Client: The target is an acyl-CoA thioesterase from Campylobacter.

Target sequence: MQEALIKTIAMPSDIDKEGKISAGWVSKQLDLAAGVAVKELTGQRSVTIAMNNIHFKEPILVGDYVLCFARITKLGKSSIKIQLHIDLKRLDTQGFSLKKEVISAEATFVSLDKNGKKIDLSLLDKEKQGCF

Starting minibinder: MSDEEFERWPVEEGYPRYQQIAEEFAQLAEKARREGDEEQYRFYAELAERFRRYVRMLERELQ

Here is the predicted structure of the unmutated complex.
Amino acid sequence: MQEALIKTIAMPSDIDKEGKISAGWVSKQLDLAAGVAVKELTGQRSVTIAMNNIHFKEPILVGDYVLCFARITKLGKSSIKIQLHIDLKRLDTQGFSLKKEVISAEATFVSLDKNGKKIDLSLLDKEKQGCF
Amino acid sequence: MSDEEFERWPVEEGYPRYQQIAEEFAQLAEKARREGDEEQYRFYAELAERFRRYVRMLERELQ
Repeated sequence: MQEALIKTIAMPSDIDKEGKISAGWVSKQLDLAAGVAVKELTGQRSVTIAMNNIHFKEPILVGDYVLCFARITKLGKSSIKIQLHIDLKRLDTQGFSLKKEVISAEATFVSLDKNGKKIDLSLLDKEKQGCF
Repeated sequence: MSDEEFERWPVEEGYPRYQQIAEEFAQLAEKARREGDEEQYRFYAELAERFRRYVRMLERELQ
């Protein structure tokens, strides 16, 4: 069973100047979730190389419980591809609801050693490599 | 996810966070009032009251 790597509630402080929960805030949550997944895999710091194919199906509202999921889909020599999605738990006048996959995206990350060099992912423990 | 698990999980974690949301909107409303921004005052005050109603809903669910 996949567990959300980022669980947060959209707060009034997350509203942009137009009173909306911005795409930038959403992208930050996706990036954080991808970073957690990569850190769990490599144990090292990482950098985002790309975030692609971000699809917004519904807006996020203040009070939404934002659940962000990350699944590693491919390991290259030093690159890591991650599939991302967001589910929402919402309370409104209609009651509680679960909205699945309201946002999806794909990210590419690279893990770096303490010297800032790319990590060769073929050197990871065989057990860790099989997790994806 | 079961309906019971869904309701219990958001309610227990959501209750203190919704209290915080109501308080944050109330603080934004008071700031707008002090600055003479009537439009922003009404906007944030309405949101604060809306979330206070949600807090009362969550309190009933926790009992």

Consultant: All structures and outcomes discussed here are computed predictions, not measurements.

Client: The first trial is F51→V. In the binder's second helix, F51 rests against the target's V62 and G63. What happens?

Consultant: The design ranks far worse, and no reliable pose emerges. Valine is probably too short to fill the space the ring occupies. The starting design stays.

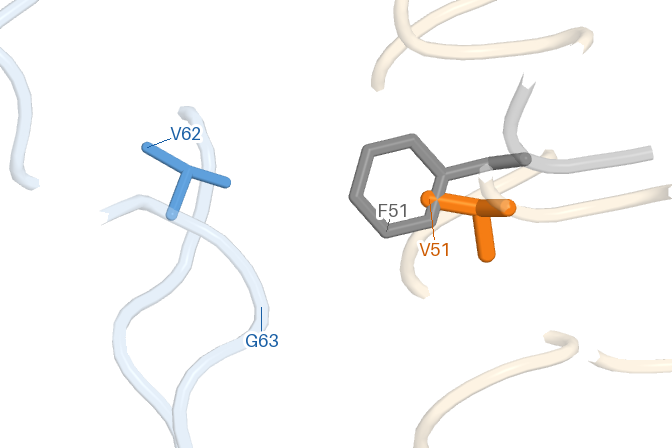
F51→V beside target V62 and G63, with the old side chain gray, the new one orange and target residues blue. These views use one predicted model apiece and draw its polar contacts as dashes; the description keeps to bonds found in a majority of the models.

Client: What about E13→D/E24→V/F51→Y? E13 touches target Y65, E24 meets target P12, and F51 covers target V62 and G63.

Consultant: It ranks about the same and is not kept. Y51 lies against target V62 and hydrogen-bonds to its backbone, V24 still meets target P12, and D13 only grazes target I9. Keeping a ring at binder position 51 may be what matters.

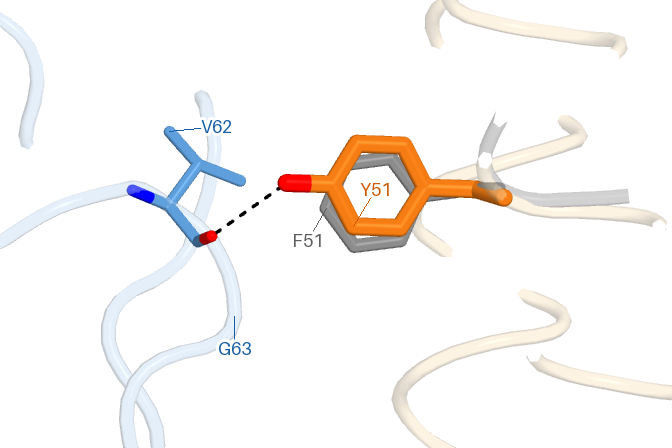
F51→Y beside target V62 and G63.

Client: In the first helix, F6 leans on the target's K89. How does F6→E fare?

Consultant: Predicted affinity rises, making this the best design so far. E6 has no lasting contact, while binder Y18 gains one with target Y65. An acid may suit the nearby lysine, although this pose shows no salt bridge between them.

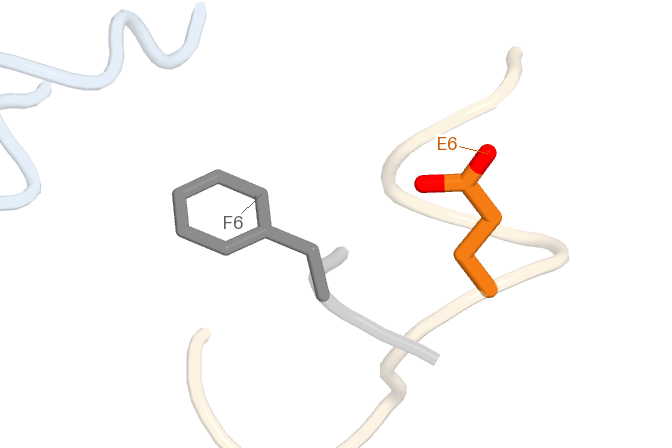
F6→E, with the old binder laid onto the new pose and no target residue near enough to draw.

Client: With E6 in place, what does G14→T/R56→A/M57→Q do? G14 grazes target I9 and Y65, R56 has no regular partner, and M57 touches target D92 and T93.

Consultant: It ranks far lower and is dropped. T14 hydrogen-bonds to target Y65 and touches F96, while binder Q57 bonds to the target's D92 backbone. Binder W9, Y18 and Y54 lose contacts, but no single mutation can be blamed.

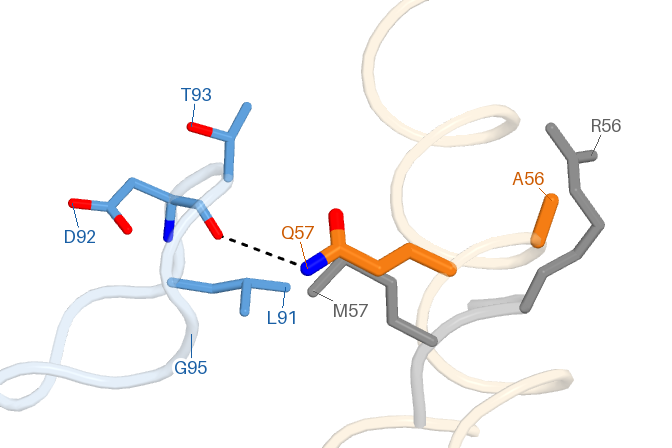
M57→Q and R56→A, with target L91, D92, T93 and G95.

Client: And W9→Q? This first-helix tryptophan lies against target K7, Y65 and L67.

Consultant: Predicted affinity falls, so W9 stays. Q9 merely brushes target K7. The broad indole probably covers a largely nonpolar patch that a smaller, polar side chain cannot.

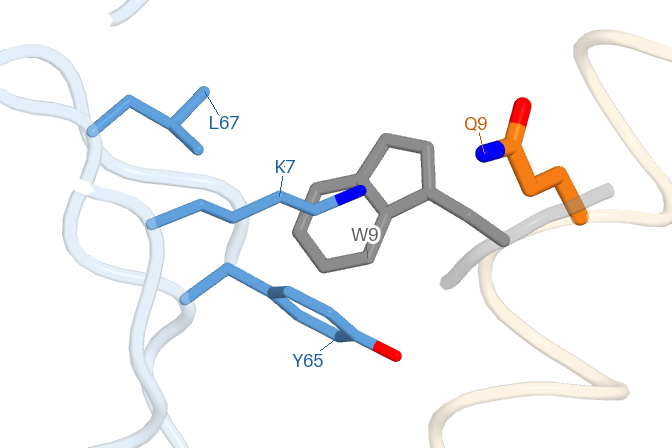
W9→Q beside target K7, Y65 and L67.

Client: Further along that helix, R17 touches target I9 and M11. What comes of R17→I?

Consultant: The design ranks worse, and R17 remains. Isoleucine meets the same residues, so the local contacts don't explain it. Shifts elsewhere may contribute: binder Y18 loses target Y65, and binder L58 loses target F96.

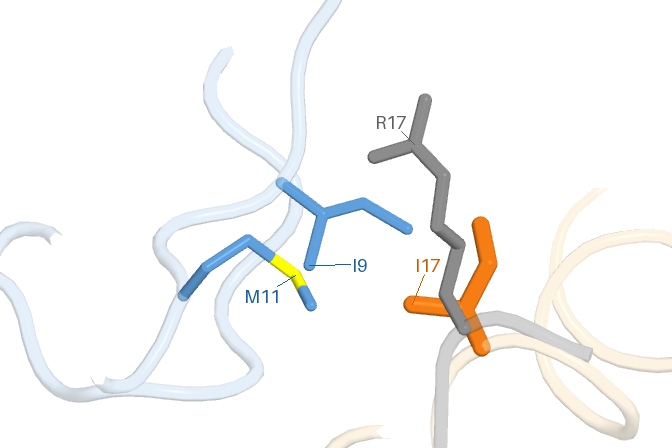
R17→I beside target I9 and M11.

Client: How about P10→L/E24→Q/F43→M? P10 touches target Y65, K89 and F96, with a backbone hydrogen bond to Y65. E24 meets target P12, and F43 has no stable contact.

Consultant: This ranks higher and becomes the best design so far. L10 and Q24 preserve those contacts, and M43 stays free. Binder E6 gains a salt bridge to target K89, and the binder's G14 backbone bonds to target Y65. Replacing proline may relax the first helix, but that mutation is not isolated.

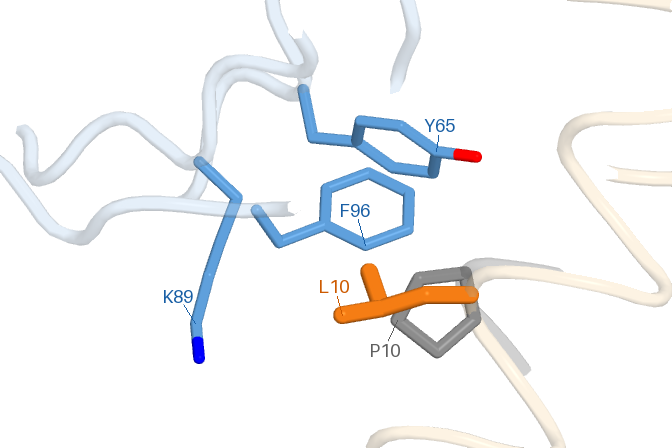
P10→L beside target Y65, K89 and F96.

Client: From there, what about E6→W/F25→I/L58→G? E6 pairs with target K89, F25 covers target P12 and V62, and L58 meets target L91 and F96.

Consultant: Predicted affinity falls sharply, and the set is discarded. W6 reaches target Y65, K89 and F96, but the salt bridge is gone, I25 retains only target P12, and G58 loses contact. Lost packing, lost charge pairing and glycine's tendency to loosen helices could all contribute.

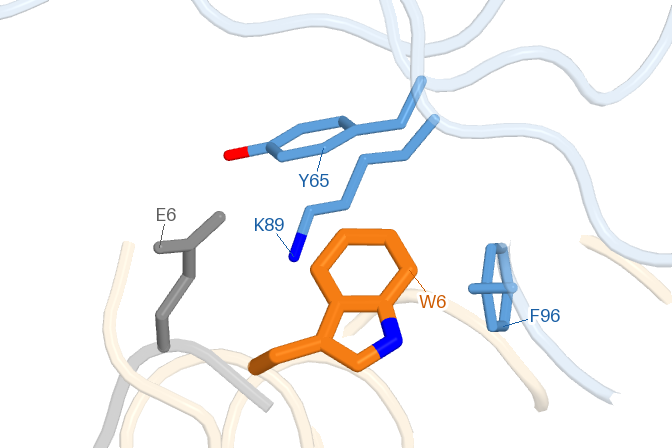
E6→W beside target Y65, K89 and F96.

Client: And Y54→K/R56→A/M57→Q, in the second helix? Y54 touches target L91 and D92, R56 has no partner, and M57 meets target T93.

Consultant: The ranking hardly moves, so nothing is adopted. K54 and Q57 both lie against target L91, hydrogen-bonding to the backbone of target L91 and D92 respectively. These contacts plausibly make up for the old ones.

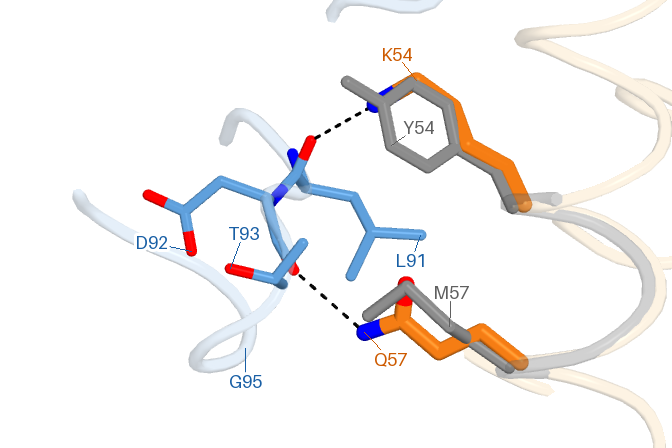
M57→Q and Y54→K beside target L91, D92, T93 and G95.

Client: What does Q20→G/I21→F/Y54→F give? Q20 brushes target M11, I21 sits on target M11, P12 and V62, and Y54 meets target L91 and D92.

Consultant: A design that ranks far worse and is set aside. F21 adds target I9 and G63, F54 keeps tyrosine's partners, and G20 has none. The contacts don't explain so large a drop, though glycine may destabilize the helix.

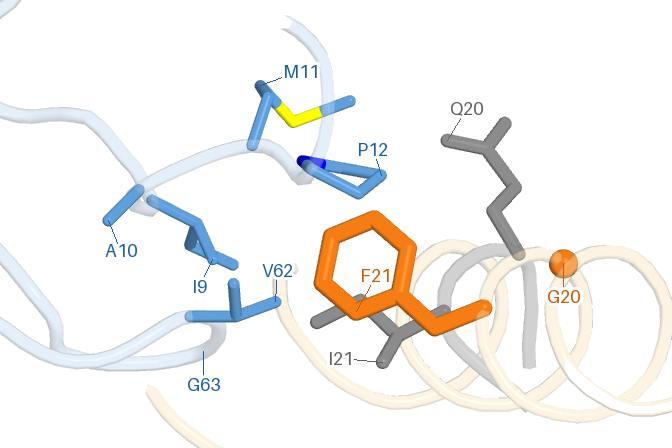
I21→F and Q20→G near target I9, M11, P12, V62 and G63.

Client: And I21→F/Y54→K/M57→Q? I21 and Y54 start with those same partners, and M57 touches target T93.

Consultant: Predicted affinity falls steeply, and the best design so far stands. F21 spreads as before, and K54 and Q57 bond to the target backbone. Binder Y18 loses target Y65, and binder Q24 loses target P12. Since Y54→K/M57→Q is tolerated alongside R56→A, F21 may fit poorly in this combination.

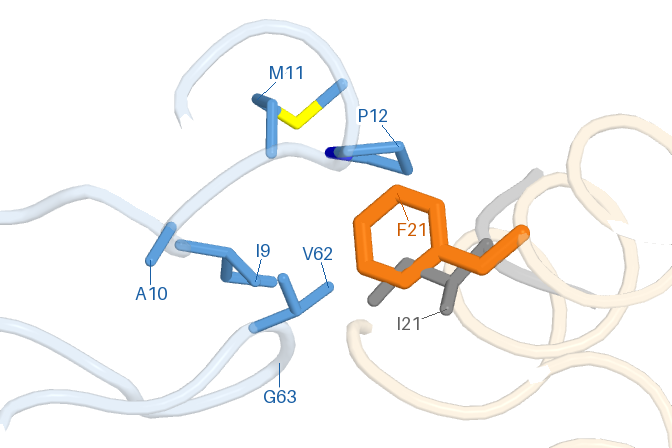
I21→F near target I9, M11, P12, V62 and G63.

Client: What about P16→I/I21→F/M57→Q? P16 has no lasting contact, I21 meets target M11, P12 and V62, and M57 touches target T93.

Consultant: It ranks better and is now the best design so far. F21 covers target I9, M11, P12 and G63, Q57 meets target L91 and bonds to the D92 backbone, and binder F25 gains target I15. I16 has no partner, but removing proline may let the helix accommodate the ring. That is an inference, as the mutations come together.

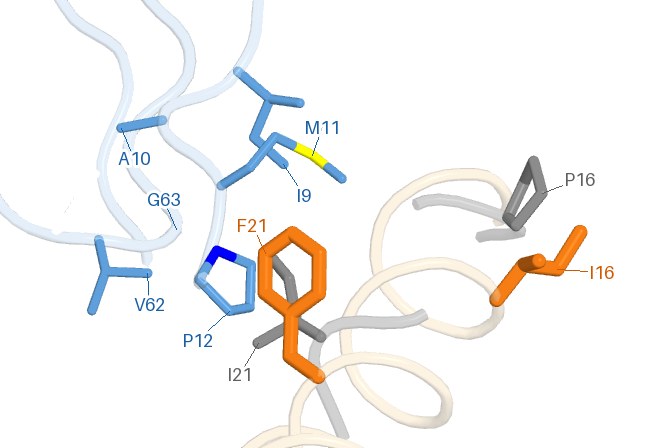
I21→F and P16→I, with target I9, M11, P12, V62 and G63.

Client: On that design, how does L10→A/R17→A/Q57→K do? L10 touches target Y65, K89 and F96, R17 meets target I9, and Q57 engages target L91 and D92.

Consultant: It ranks lower and is not kept. Binder A10 bonds to target Y65 through its backbone but loses K89, and binder A17 only skims target I9. K57 touches target L91 and T93, bonding to the latter's backbone. The alanines may bury too little surface.

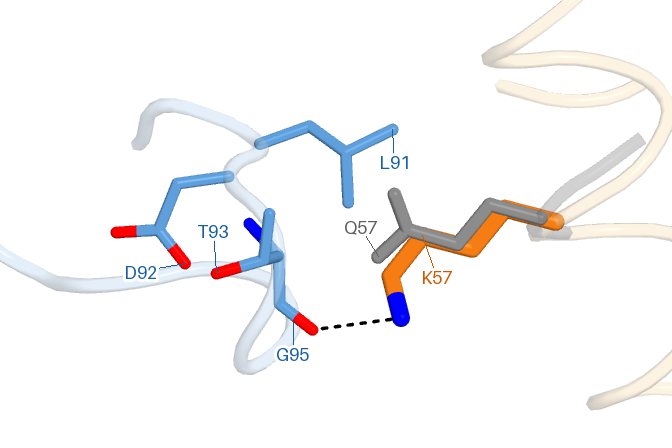
Q57→K beside target L91, D92, T93 and G95.

Client: And L10→F/G14→T/L28→M? L10 lies on target Y65, K89 and F96, G14's backbone bonds to target Y65, and L28 has no stable contact.

Consultant: Predicted affinity holds level, so the design stays as it is. F10 keeps leucine's partners, T14 bonds to target Y65 and touches F96, and M28 grazes target P12. Losses elsewhere, including binder E6's salt bridge, may offset any gain.

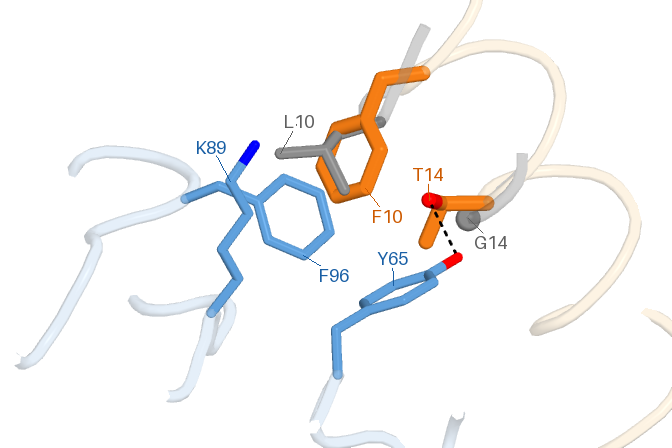
L10→F and G14→T beside target Y65, K89 and F96.

Client: Q24, in the first helix, only brushes target P12. What happens with Q24→F?

Consultant: The design ranks far lower, so Q24 stays. F24 settles against target P12, and binder F21 gains target V62, which doesn't explain the drop. Glutamate, valine and glutamine are tolerated here in other designs, so a bulky ring may be hard to accommodate.

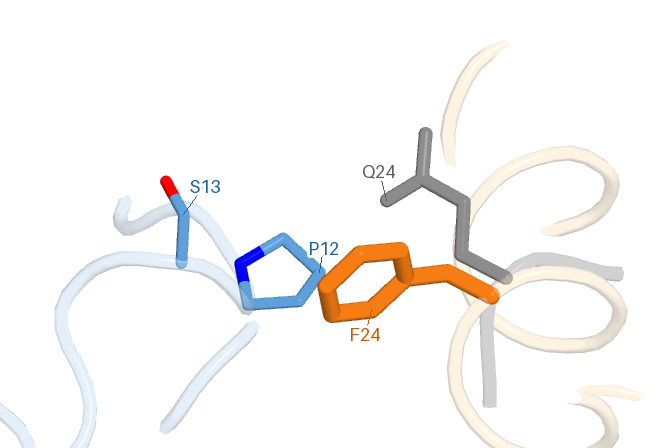
Q24→F beside target P12 and S13.

Client: What about Y54→K alone? The tyrosine now rests on target L91.

Consultant: It ranks about the same, and Y54 is retained. K54 touches target L91 and hydrogen-bonds to its backbone. Lysine's hydrocarbon stem can probably stand in for the ring.

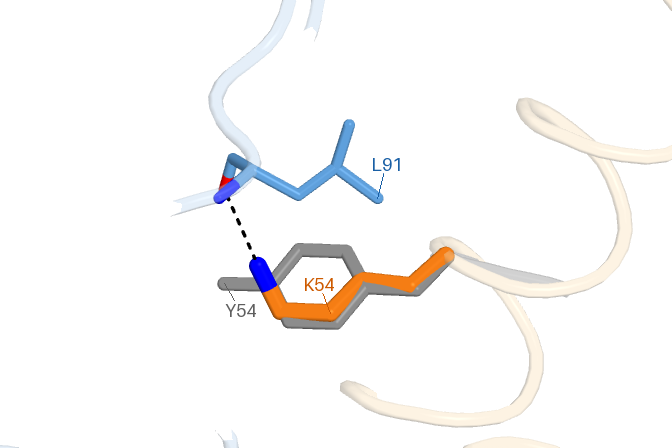
Y54→K beside target L91.

Client: And L10→F/R33→K/Y54→K? L10 meets target Y65, K89 and F96, R33 has no partner, and Y54 touches target L91.

Consultant: Predicted affinity is essentially unchanged, and none is carried forward. F10 keeps the same partners, K33 stays free, and K54 again bonds to target L91. Binder W9 gains target K7 while E6 loses its salt bridge, perhaps an even trade.

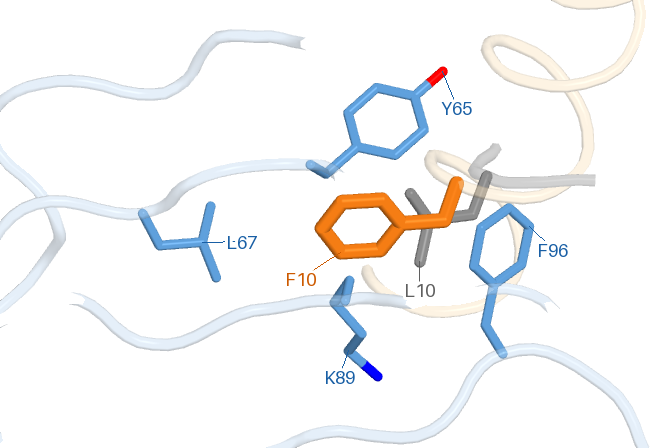
L10→F beside target Y65, L67, K89 and F96.

Client: How does D3→E/G14→T/Y54→L fare? D3 has no lasting contact, G14 bonds to target Y65, and Y54 lies on target L91.

Consultant: It ranks level with the best design so far, which stays. E3 remains free, T14 engages target Y65 and F96, and L54 still meets target L91. Binder E6 and L10 both lose target K89, possibly cancelling the added packing.

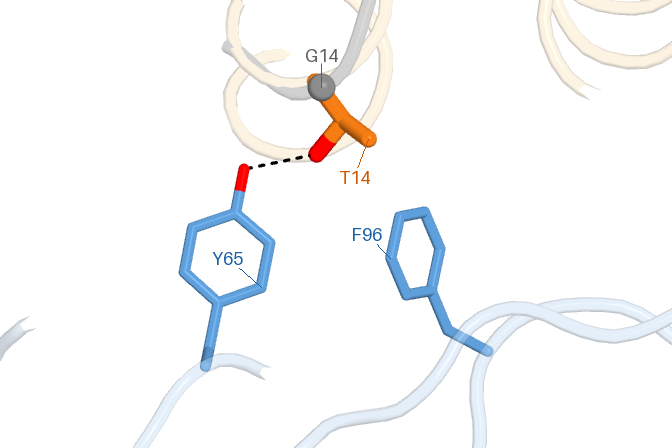
G14→T beside target Y65 and F96.

Client: What does L10→F do by itself, where leucine touches target Y65, K89 and F96?

Consultant: The ranking is much the same, so L10 stays. F10 meets the same residues. Binder W9 gains target K7 and binder L58 gains target F96, but E6's salt bridge disappears. Leucine seems large enough already.

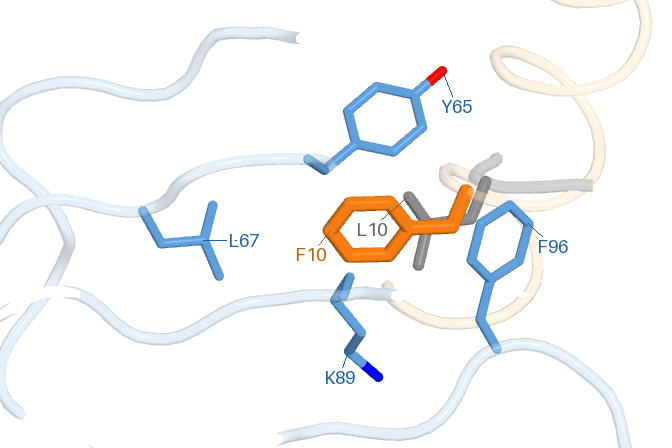
L10→F beside target Y65, L67, K89 and F96.

Client: Which design is best overall?

Consultant: The one carrying F6→E/P10→L/P16→I/I21→F/E24→Q/F43→M/M57→Q. It ranks far better than the start, and its interface is predicted with confidence.

Final sequence: MSDEEEERWLVEEGYIRYQQFAEQFAQLAEKARREGDEEQYRMYAELAERFRRYVRQLERELQ

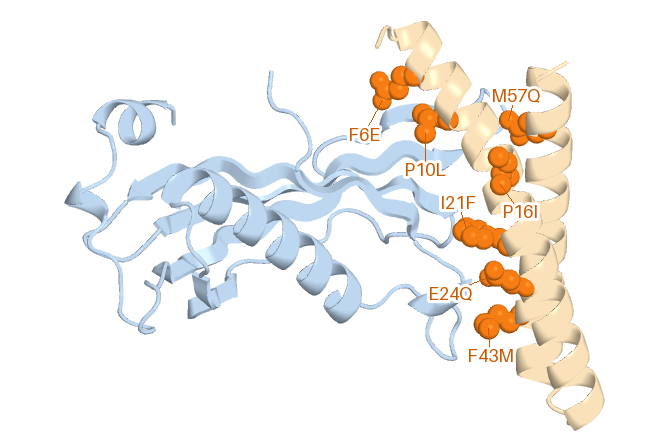
The whole final complex, with the target pale blue, the binder pale orange and side chains that differ from the start as orange spheres.

Client: What does this target want from a binder?

Consultant: The predictions favor an aromatic cluster, binder Y18, F21, F25 and F51, over the surface around target P12, V62 and G63, with Y18 hydrogen-bonding to the G63 backbone. The case for a ring is clearest at position 51, while F21 is favored only in the combination that also replaces P16.

Near target Y65, K89 and F96, they favor glutamate at binder position 6, tryptophan at 9, and leucine or phenylalanine at 10. Binder R17 is preferred beside target I9. Around target L91, binder position 54 accepts tyrosine, lysine or leucine, while Q57 supplies a hydrogen bond to the target backbone and L58 adds packing. In the final model, binder Q40 and M43 also reach the target's K17 to G19 loop, though their contribution is not isolated.

The predictions disfavor valine at binder position 51, glutamine at 9, isoleucine at 17 and phenylalanine at 24. Less certainly, because the evidence comes from combined mutations, they favor removing helical prolines and avoiding new glycines or alanines at contact positions. Extra contacts alone do not reliably raise predicted affinity.